User: Which surface of the target does this minibinder cover? The target is a DUF1353 domain-containing protein from Alphaproteobacteria.

Target sequence: MERFPDELVLRKLNGSEWEVQARFRYWSARLLWWIEVPAGFTTDLASIPWFGRWYVSVDGDHTKAAVVHDYLYTRASAATFPSLTRREADRVFREALRLRGVGPIKTWIMYAAVRIGGGRMYRDE

Starting binder: QPRPLSDAELDRLRAIMRDAARKAHGGDPEAIARSNREIDEAAEESRENPDEFAAPDRAFLHR

Modelled complex:
């Protein structure tokens, strides 16, 4: 079963934002359900750490996981996952990073970074 | 193939992230303390669940 069956197609917007051009799905084993990111979803890829030499390009192995994670942080995703906590969304991010082949050290750093929160609001809170 | 992080690796990663949290929070002691607890919890979780990085579809299909 392909966990990321779709290609991720992003269009760069002004500033640091990107727009998803076509429906993009991820099967999460932790949630036992599909996470469907709609076309038109905009994100600044905030799930990618800003600090250190760990930051990689938008086109890295981690990008699909970051788009999924940013989507789970929105209220729109609550229509499908009304009880999803920030901690579980972050654990889904870690799962997705590993499935993309991101190494254990980088995966750990990226997970810890989203746990720290860095001023981000989960589902507008 | 992914492997569990060793205790030495986790200790180094904790130190790196605790330093990053201190810099990110600009000396706010409550935010730093909260971040340090999250970092320590992440390391504990890695020690307790070493297969957290390998959750294949087949494992869940058995349920």
């Amino acid at each position: 079963m392909e966990r990321f069956p779709d290609e991720l197609v992003l269009r760069k917007l002004n500033g640091s934002e990107w727009e998803v051009q076509a429906r993009f799905r991820y099967w999460s084993a932790r949630l036992l359900w599909w996470i469907e990111v709609p076309a038109g979803f905009t994100t600044d890829l905030a799930s990618i750490p800003w600090f250190g030499r760990w930051y990689v390009s938008v086109d890295g192995d981690h990008t699909k996981a970051a788009v999924v994670h940013d989507y789970l942080y929105t209220r729109a995703s609550a229509a499908t996952f009304p009880s999803l906590t920030r901690r579980e969304a972050d654990r889904v991010f870690r799962e997705a990073l590993r499935l993309r082949g991101v190494g254990p050290i980088k995966t750990w750093i990226m997970y810890a970074a989203v746990r720290i929160g860095g001023g981000r609001m989960y589902r507008d809170e | 193939q992914p492997r569990p992080l060793s205790d030495a690796e986790l200790d180094r990663l904790r130190a790196i992230m605790r330093d990053a949290a201190r810099k990110a929070h600009g000396g706010d002691p409550e935010a730093i303390a909260r971040s340090n607890r999250e970092i320590d919890e992440a390391a504990e979780e890695s020690r307790e669940n070493p297969d957290e990085f390998a959750a294949p579809d087949r494992a869940f299909l058995h349920r």

Expert: It covers a largely helical surface, where a hydrophobic stretch including the target's I105, W108, Y111, A112 and I116 is bordered by arginines R87, R91, R94 and R115. The binder's two helices lay nonpolar side chains on that stretch, and its glutamates pair with the arginines. All structures and binding changes here are computational predictions, not measurements.

User: What do A21V and S46T do to the starting binder?

Expert: The modelled interaction gets stronger, so this design becomes the parent, the running best that receives further mutations. In helix 2, T46 keeps serine's hydrogen bond to the target's W108 and adds packing against it, plausibly through its extra methyl. Position 21 in helix 1 only grazes target I116 either way. The pose shifts, and neither mutation can be credited alone.

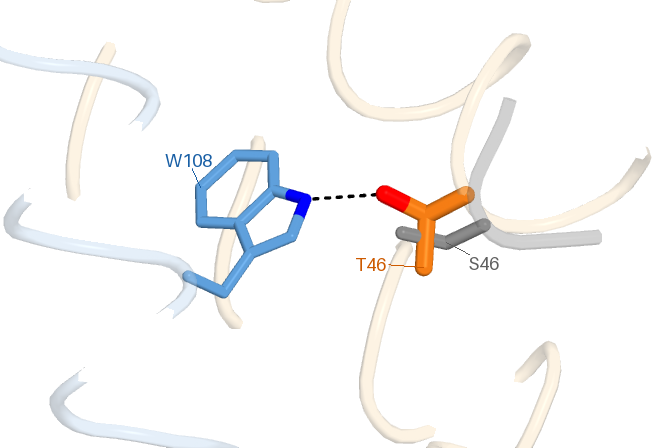
S46T beside target W108, with the old side chain gray, the new one orange and the target blue. The close-ups each come from a single predicted structure, whose polar contacts are dashed; the description keeps to bonds found in a majority of the models.

User: How about R3V, I39S and T46V?

Expert: This design underperforms badly in silico. In helix 2, small, polar S39 loses isoleucine's packing on target I116, while V46 still rests on target W108 but cannot hydrogen-bond through its side chain. Loop position 3 gives up only a faint contact. Lost hydrophobic cover is a plausible cause, though three mutations and a shifted pose leave that uncertain.

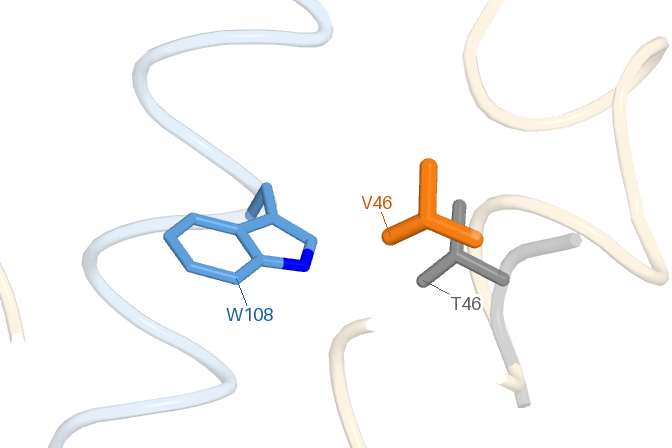
T46V next to the target's W108.

User: What happens with A42L and F60H?

Expert: The modelled interaction gets weaker. L42 in helix 2 meets the same target residues as alanine, W108, Y111 and A112, but the binder's E38 stops packing against target R115 and I116. Loop position 60 loses only a marginal contact, so leucine's bulk may be disturbing a close fit.

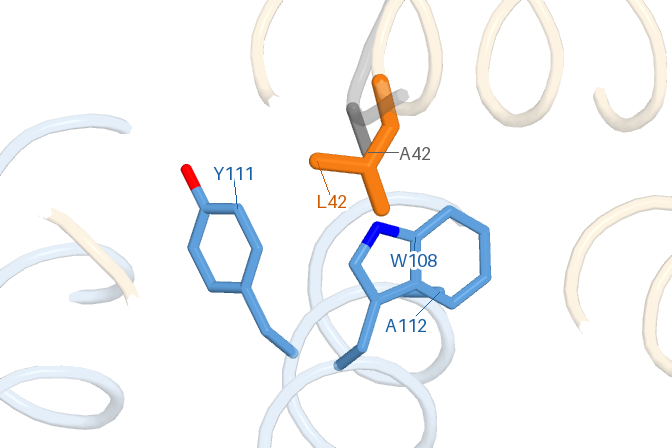
A42L among the target's W108, Y111 and A112.

User: And F53D with L61Y?

Expert: The design is about level with the parent in silico, and the parent stays. The binder's loop residue F53 lies against target R94, T107 and W108, whereas D53 merely brushes E95; Y61 hardly reaches the target. The pose shifts and other loop contacts form, which may offset the lost ring.

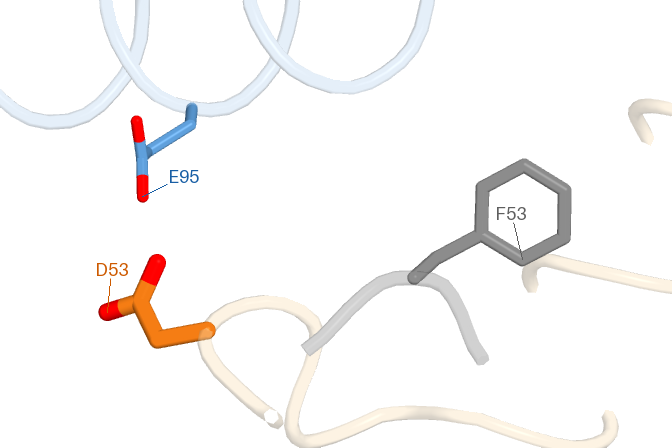
F53D near target E95, with the old binder laid onto the new pose.

User: Where do E45Y and F60L lead?

Expert: They underperform the parent in silico. E45 in helix 2 forms salt bridges with target R91 and R94 and a hydrogen bond to Y111. Tyrosine packs against R91 and Y111 and hydrogen-bonds to target R30, but it is uncharged, which probably suits this basic patch less well. L60 has no stable target contact.

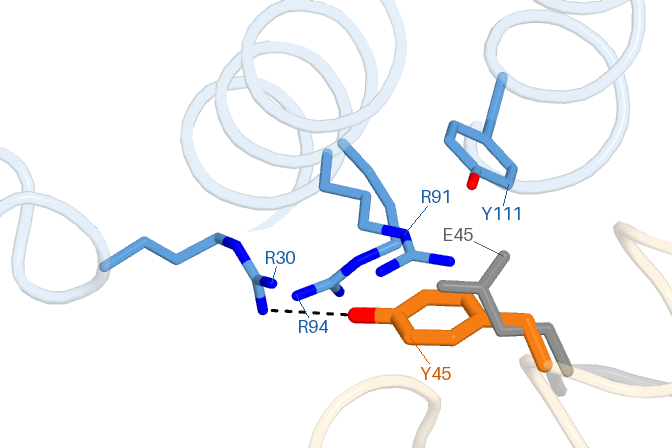
E45Y with the target's R30, R91, R94 and Y111.

User: What about L10W and E52D?

Expert: The modelled interaction gets much weaker. The binder's loop residue E52 pairs with target R30 and R94, while D52 loses both salt bridges and just skims P104. Aspartate has the same charge but is one carbon shorter, so reach may matter. W10 in helix 1 adds target I105 to its W108 contact, and its bulk could also contribute to the shifted pose.

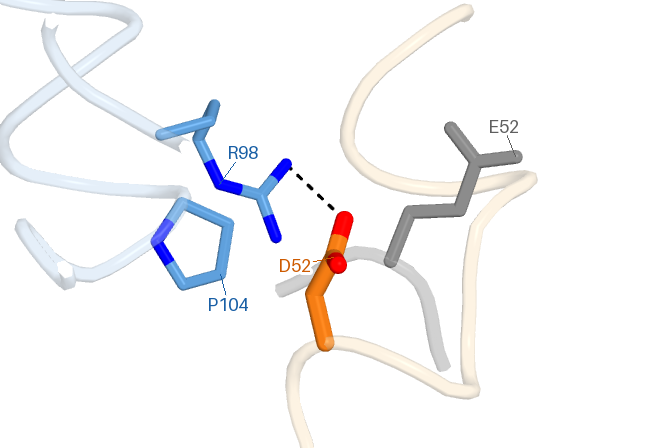
E52D near target R98 and P104, with the old binder laid onto the new pose.

User: How do E38G and E45D fare?

Expert: They underperform by a wide margin in silico. Both sit in helix 2. Glycine removes E38's salt bridge to target R115 and its packing on R115 and I116, and it tends to destabilize helices. D45 retains the salt bridges and hydrogen bond but no longer packs against target Y111. Either loss could contribute.

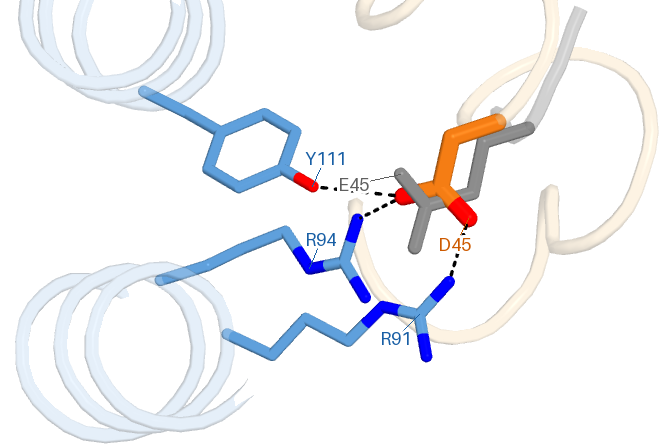
E45D facing the target's R91, R94 and Y111.

User: What follows from L5N and L61Q?

Expert: A weaker modelled interaction. The binder's loop residue L5 covers target P104, I105 and W108, and polar asparagine holds none of them as the pose shifts. Position 61 has no lasting target contact before or after, which makes L5N the likelier cause.

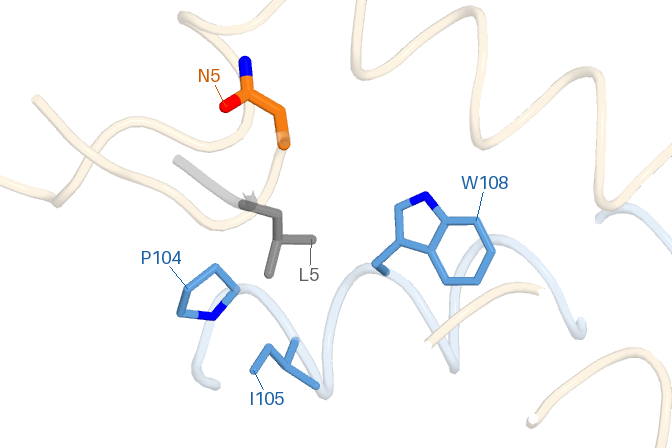
L5N beside the target's P104, I105 and W108.

User: And A43L with F60Y?

Expert: The modelled interaction is essentially unchanged, so neither is kept. L43 in helix 2 packs against target W108, which alanine scarcely reaches, but the binder's L10 loses its own packing there, perhaps an even trade. Y60 in the loop only grazes target L99.

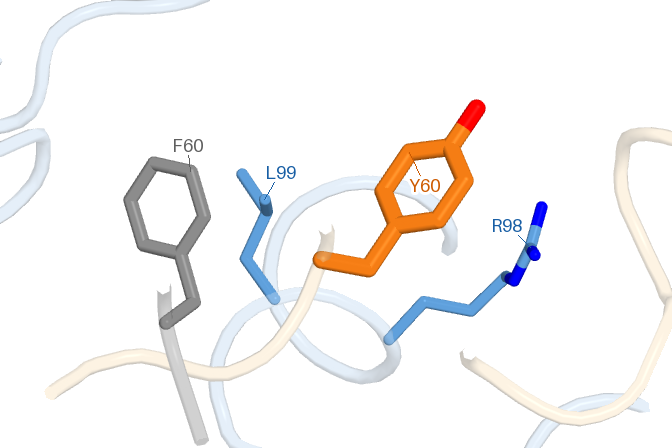
F60Y near target R98 and L99, with the old binder laid onto the new pose.

User: What do A43P and E52D give?

Expert: The design underperforms severely in silico. It has no reliable predicted pose, so new contacts cannot explain the result. Proline may disrupt helix 2, and shortening E52 may again cost the salt bridges to target R30 and R94.

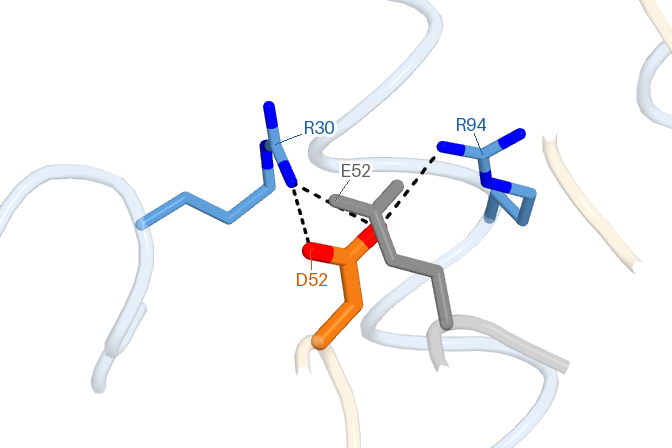
E52D with the target's R30 and R94.

User: How about I16M, S35A and T46V?

Expert: This design outperforms the parent in silico and replaces it. M16 in helix 1 reaches target I109, where isoleucine has no stable contact. In helix 2, A35 stays against target I116, and V46 keeps its packing on target W108 without the hydrogen bond. As the pose shifts, W108 gains packing from the binder's I39 and a hydrogen bond from the A42 backbone, while losing packing from L5 and L10. The credit is shared, but a hydroxyl at position 46 appears dispensable.

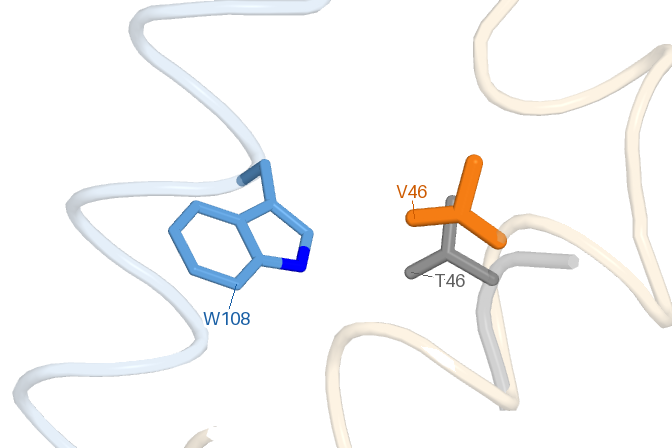
T46V against the target's W108.

User: What do A35I and I39L do to this parent?

Expert: The modelled interaction gets weaker. Both helix 2 positions still touch target I116, but L39 lacks isoleucine's contact with target W108. Side-chain shape may matter here as well as hydrophobicity, although the added bulk at 35 could also be responsible.

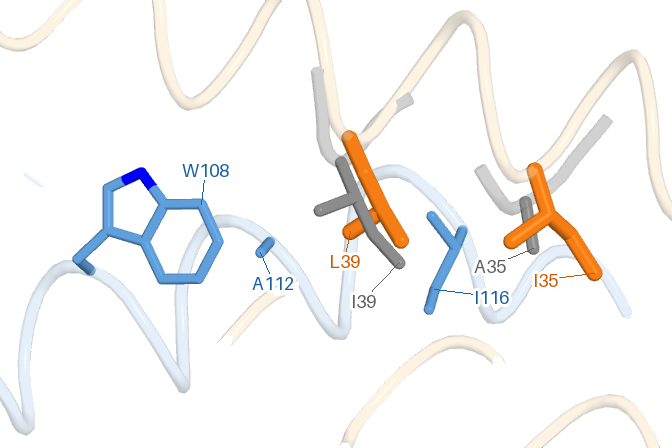
I39L and A35I with the target's W108, A112 and I116.

User: And L10I, A42L and E52D together?

Expert: In silico, they underperform heavily. No pose is dependable enough to read contacts from. In the parent, the binder's A42 sits against target W108, Y111 and A112, and E52 bridges to target R30 and R94. Crowding and lost reach would fit the earlier designs, while L10I's part is unknown.

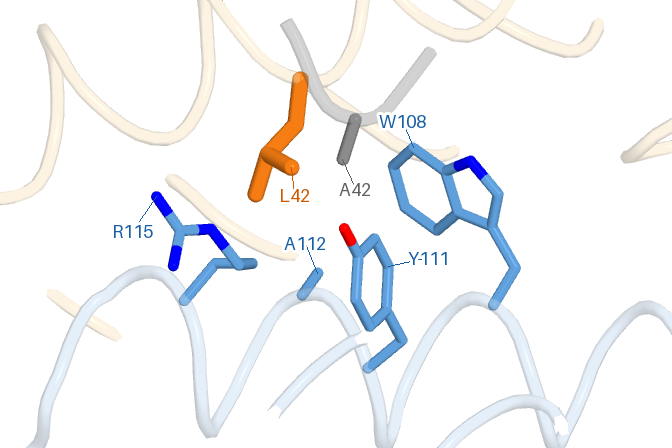
A42L with the target's W108, Y111, A112 and R115.

User: What comes of M17K and N49G?

Expert: A far weaker modelled interaction. M17 in helix 1 lies on target W108 and A112. The binder now adopts a different pose, with K17 against target G117 and G118 and hydrogen-bonded to the R120 backbone. A charge probably fits poorly in methionine's nonpolar site. Loop position 49 makes only glancing contact either way.

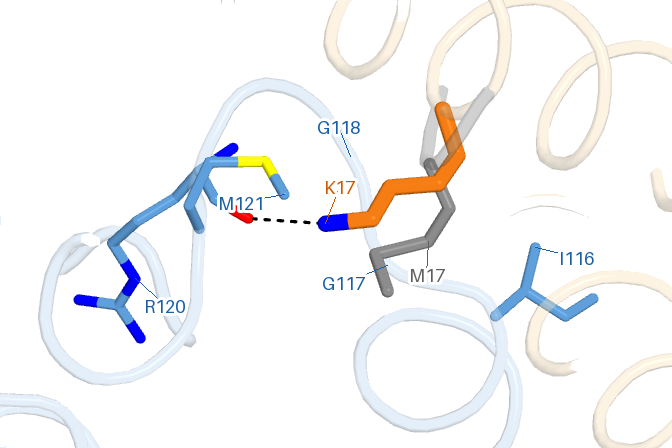
M17K near target I116, G117, G118, R120 and M121, with the old binder laid onto the new pose.

User: What about M17Y and A43I?

Expert: The pair greatly underperforms in silico, and the pose is too uncertain to show why. A rigid tyrosine may not fit where flexible methionine meets target W108 and A112, and isoleucine adds a branched side chain to helix 2 near the same tryptophan.

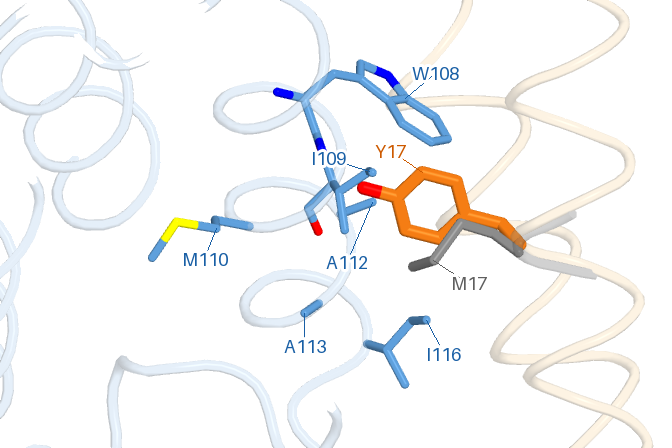
M17Y laid onto the earlier design's pose, with target W108, I109, M110, A112, A113 and I116.

User: How do E41Y and V46I compare with the parent?

Expert: The modelled interaction gets much weaker. In helix 2, Y41 forfeits glutamate's salt bridge to target R87 and finds no stable replacement. I46 still lies on target W108, but the binder's M17 loses target A112. The missing charge, the larger residue at 46, or both may be responsible.

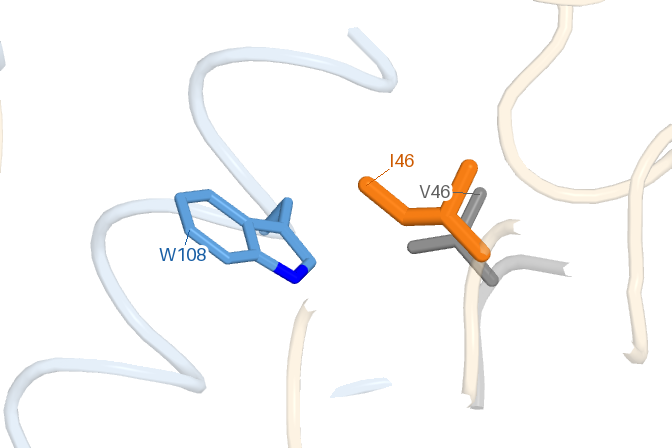
V46I beside the target's W108.

User: And V46I paired with L10Y?

Expert: This design also underperforms sharply in silico. Y10 in helix 1 turns a faint contact with target W108 into packing, and I46 stays on that ring. However, the binder loses A42's backbone hydrogen bond to W108 and E41's salt bridge to target R87. Extra bulk around the tryptophan may unseat helix 2, though neither design isolates V46I.

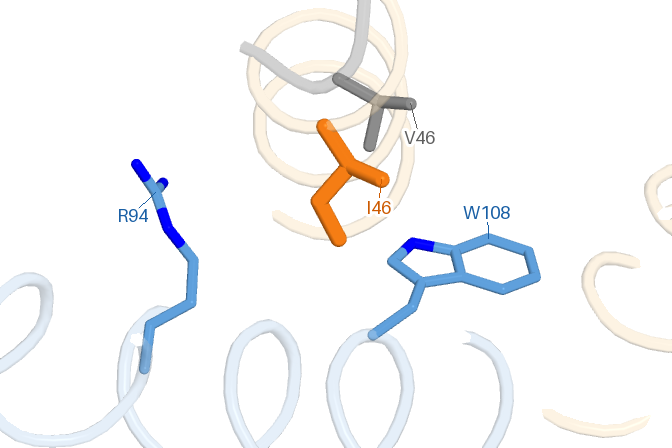
V46I with the target's R94 and W108.

User: What happens with E41R and A42I?

Expert: The modelled interaction weakens greatly. Reversing the charge at binder position 41 removes the salt bridge to target R87 and may introduce repulsion. I42 extends its packing to target R115 but loses the backbone hydrogen bond to W108, suggesting that it holds the helix less closely than alanine.

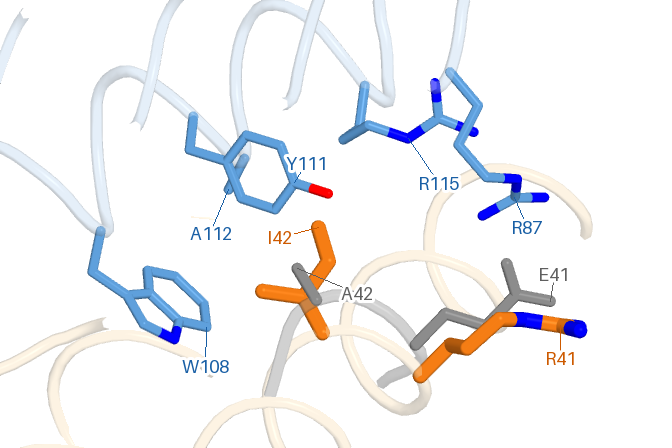
A42I and E41R with the target's R87, W108, Y111, A112 and R115.

User: How about M17L and A42F?

Expert: They underperform by a large margin in silico. In a shifted pose, L17 trades target W108 and A112 for F51 and I109. F42 gains target R115 and I116 but loses Y111 and the backbone hydrogen bond to W108. The ring is probably too large for this site, though L17 may share the blame.

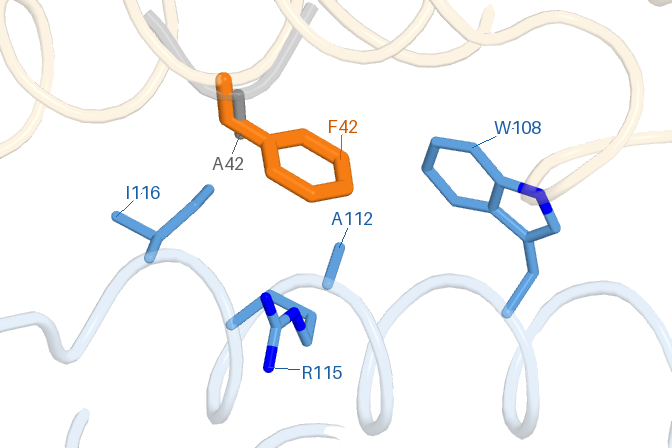
A42F with target W108, A112, R115 and I116, the old binder laid onto the new pose.

User: Which design is best overall?

Expert: The one carrying I16M, A21V, S35A and S46V, the latter by way of threonine. It far outperforms the starting binder in silico, and its interface is predicted with confidence.

Final sequence: QPRPLSDAELDRLRAMMRDAVRKAHGGDPEAIARANREIDEAAEEVRENPDEFAAPDRAFLHR

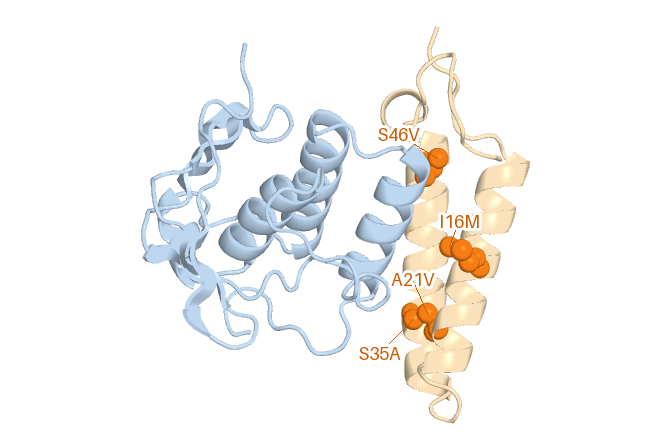
The final complex, with the target pale blue, the binder pale orange and side chains that differ from the start as orange spheres.

User: So what does this target want from a binder?

Expert: The predictions favor a closely fitted nonpolar face over the target's W108, I109, A112 and I116. Helix 1 supplies L13 and the flexible M16 and M17, while helix 2 supplies small A35 and A42 and branched I39 and V46. Around that core, they favor glutamates reaching the target's arginines: E38 to R115, E41 to R87, E45 to R91 and R94, and E52 to R30 and R94.

Because the mutations come in groups, each preference is an inference. The predictions argue against enlarging binder position 42, putting charge or a ring at 17, using serine or leucine at 39 or isoleucine at 46, and shortening, neutralizing or reversing the charge of those glutamates.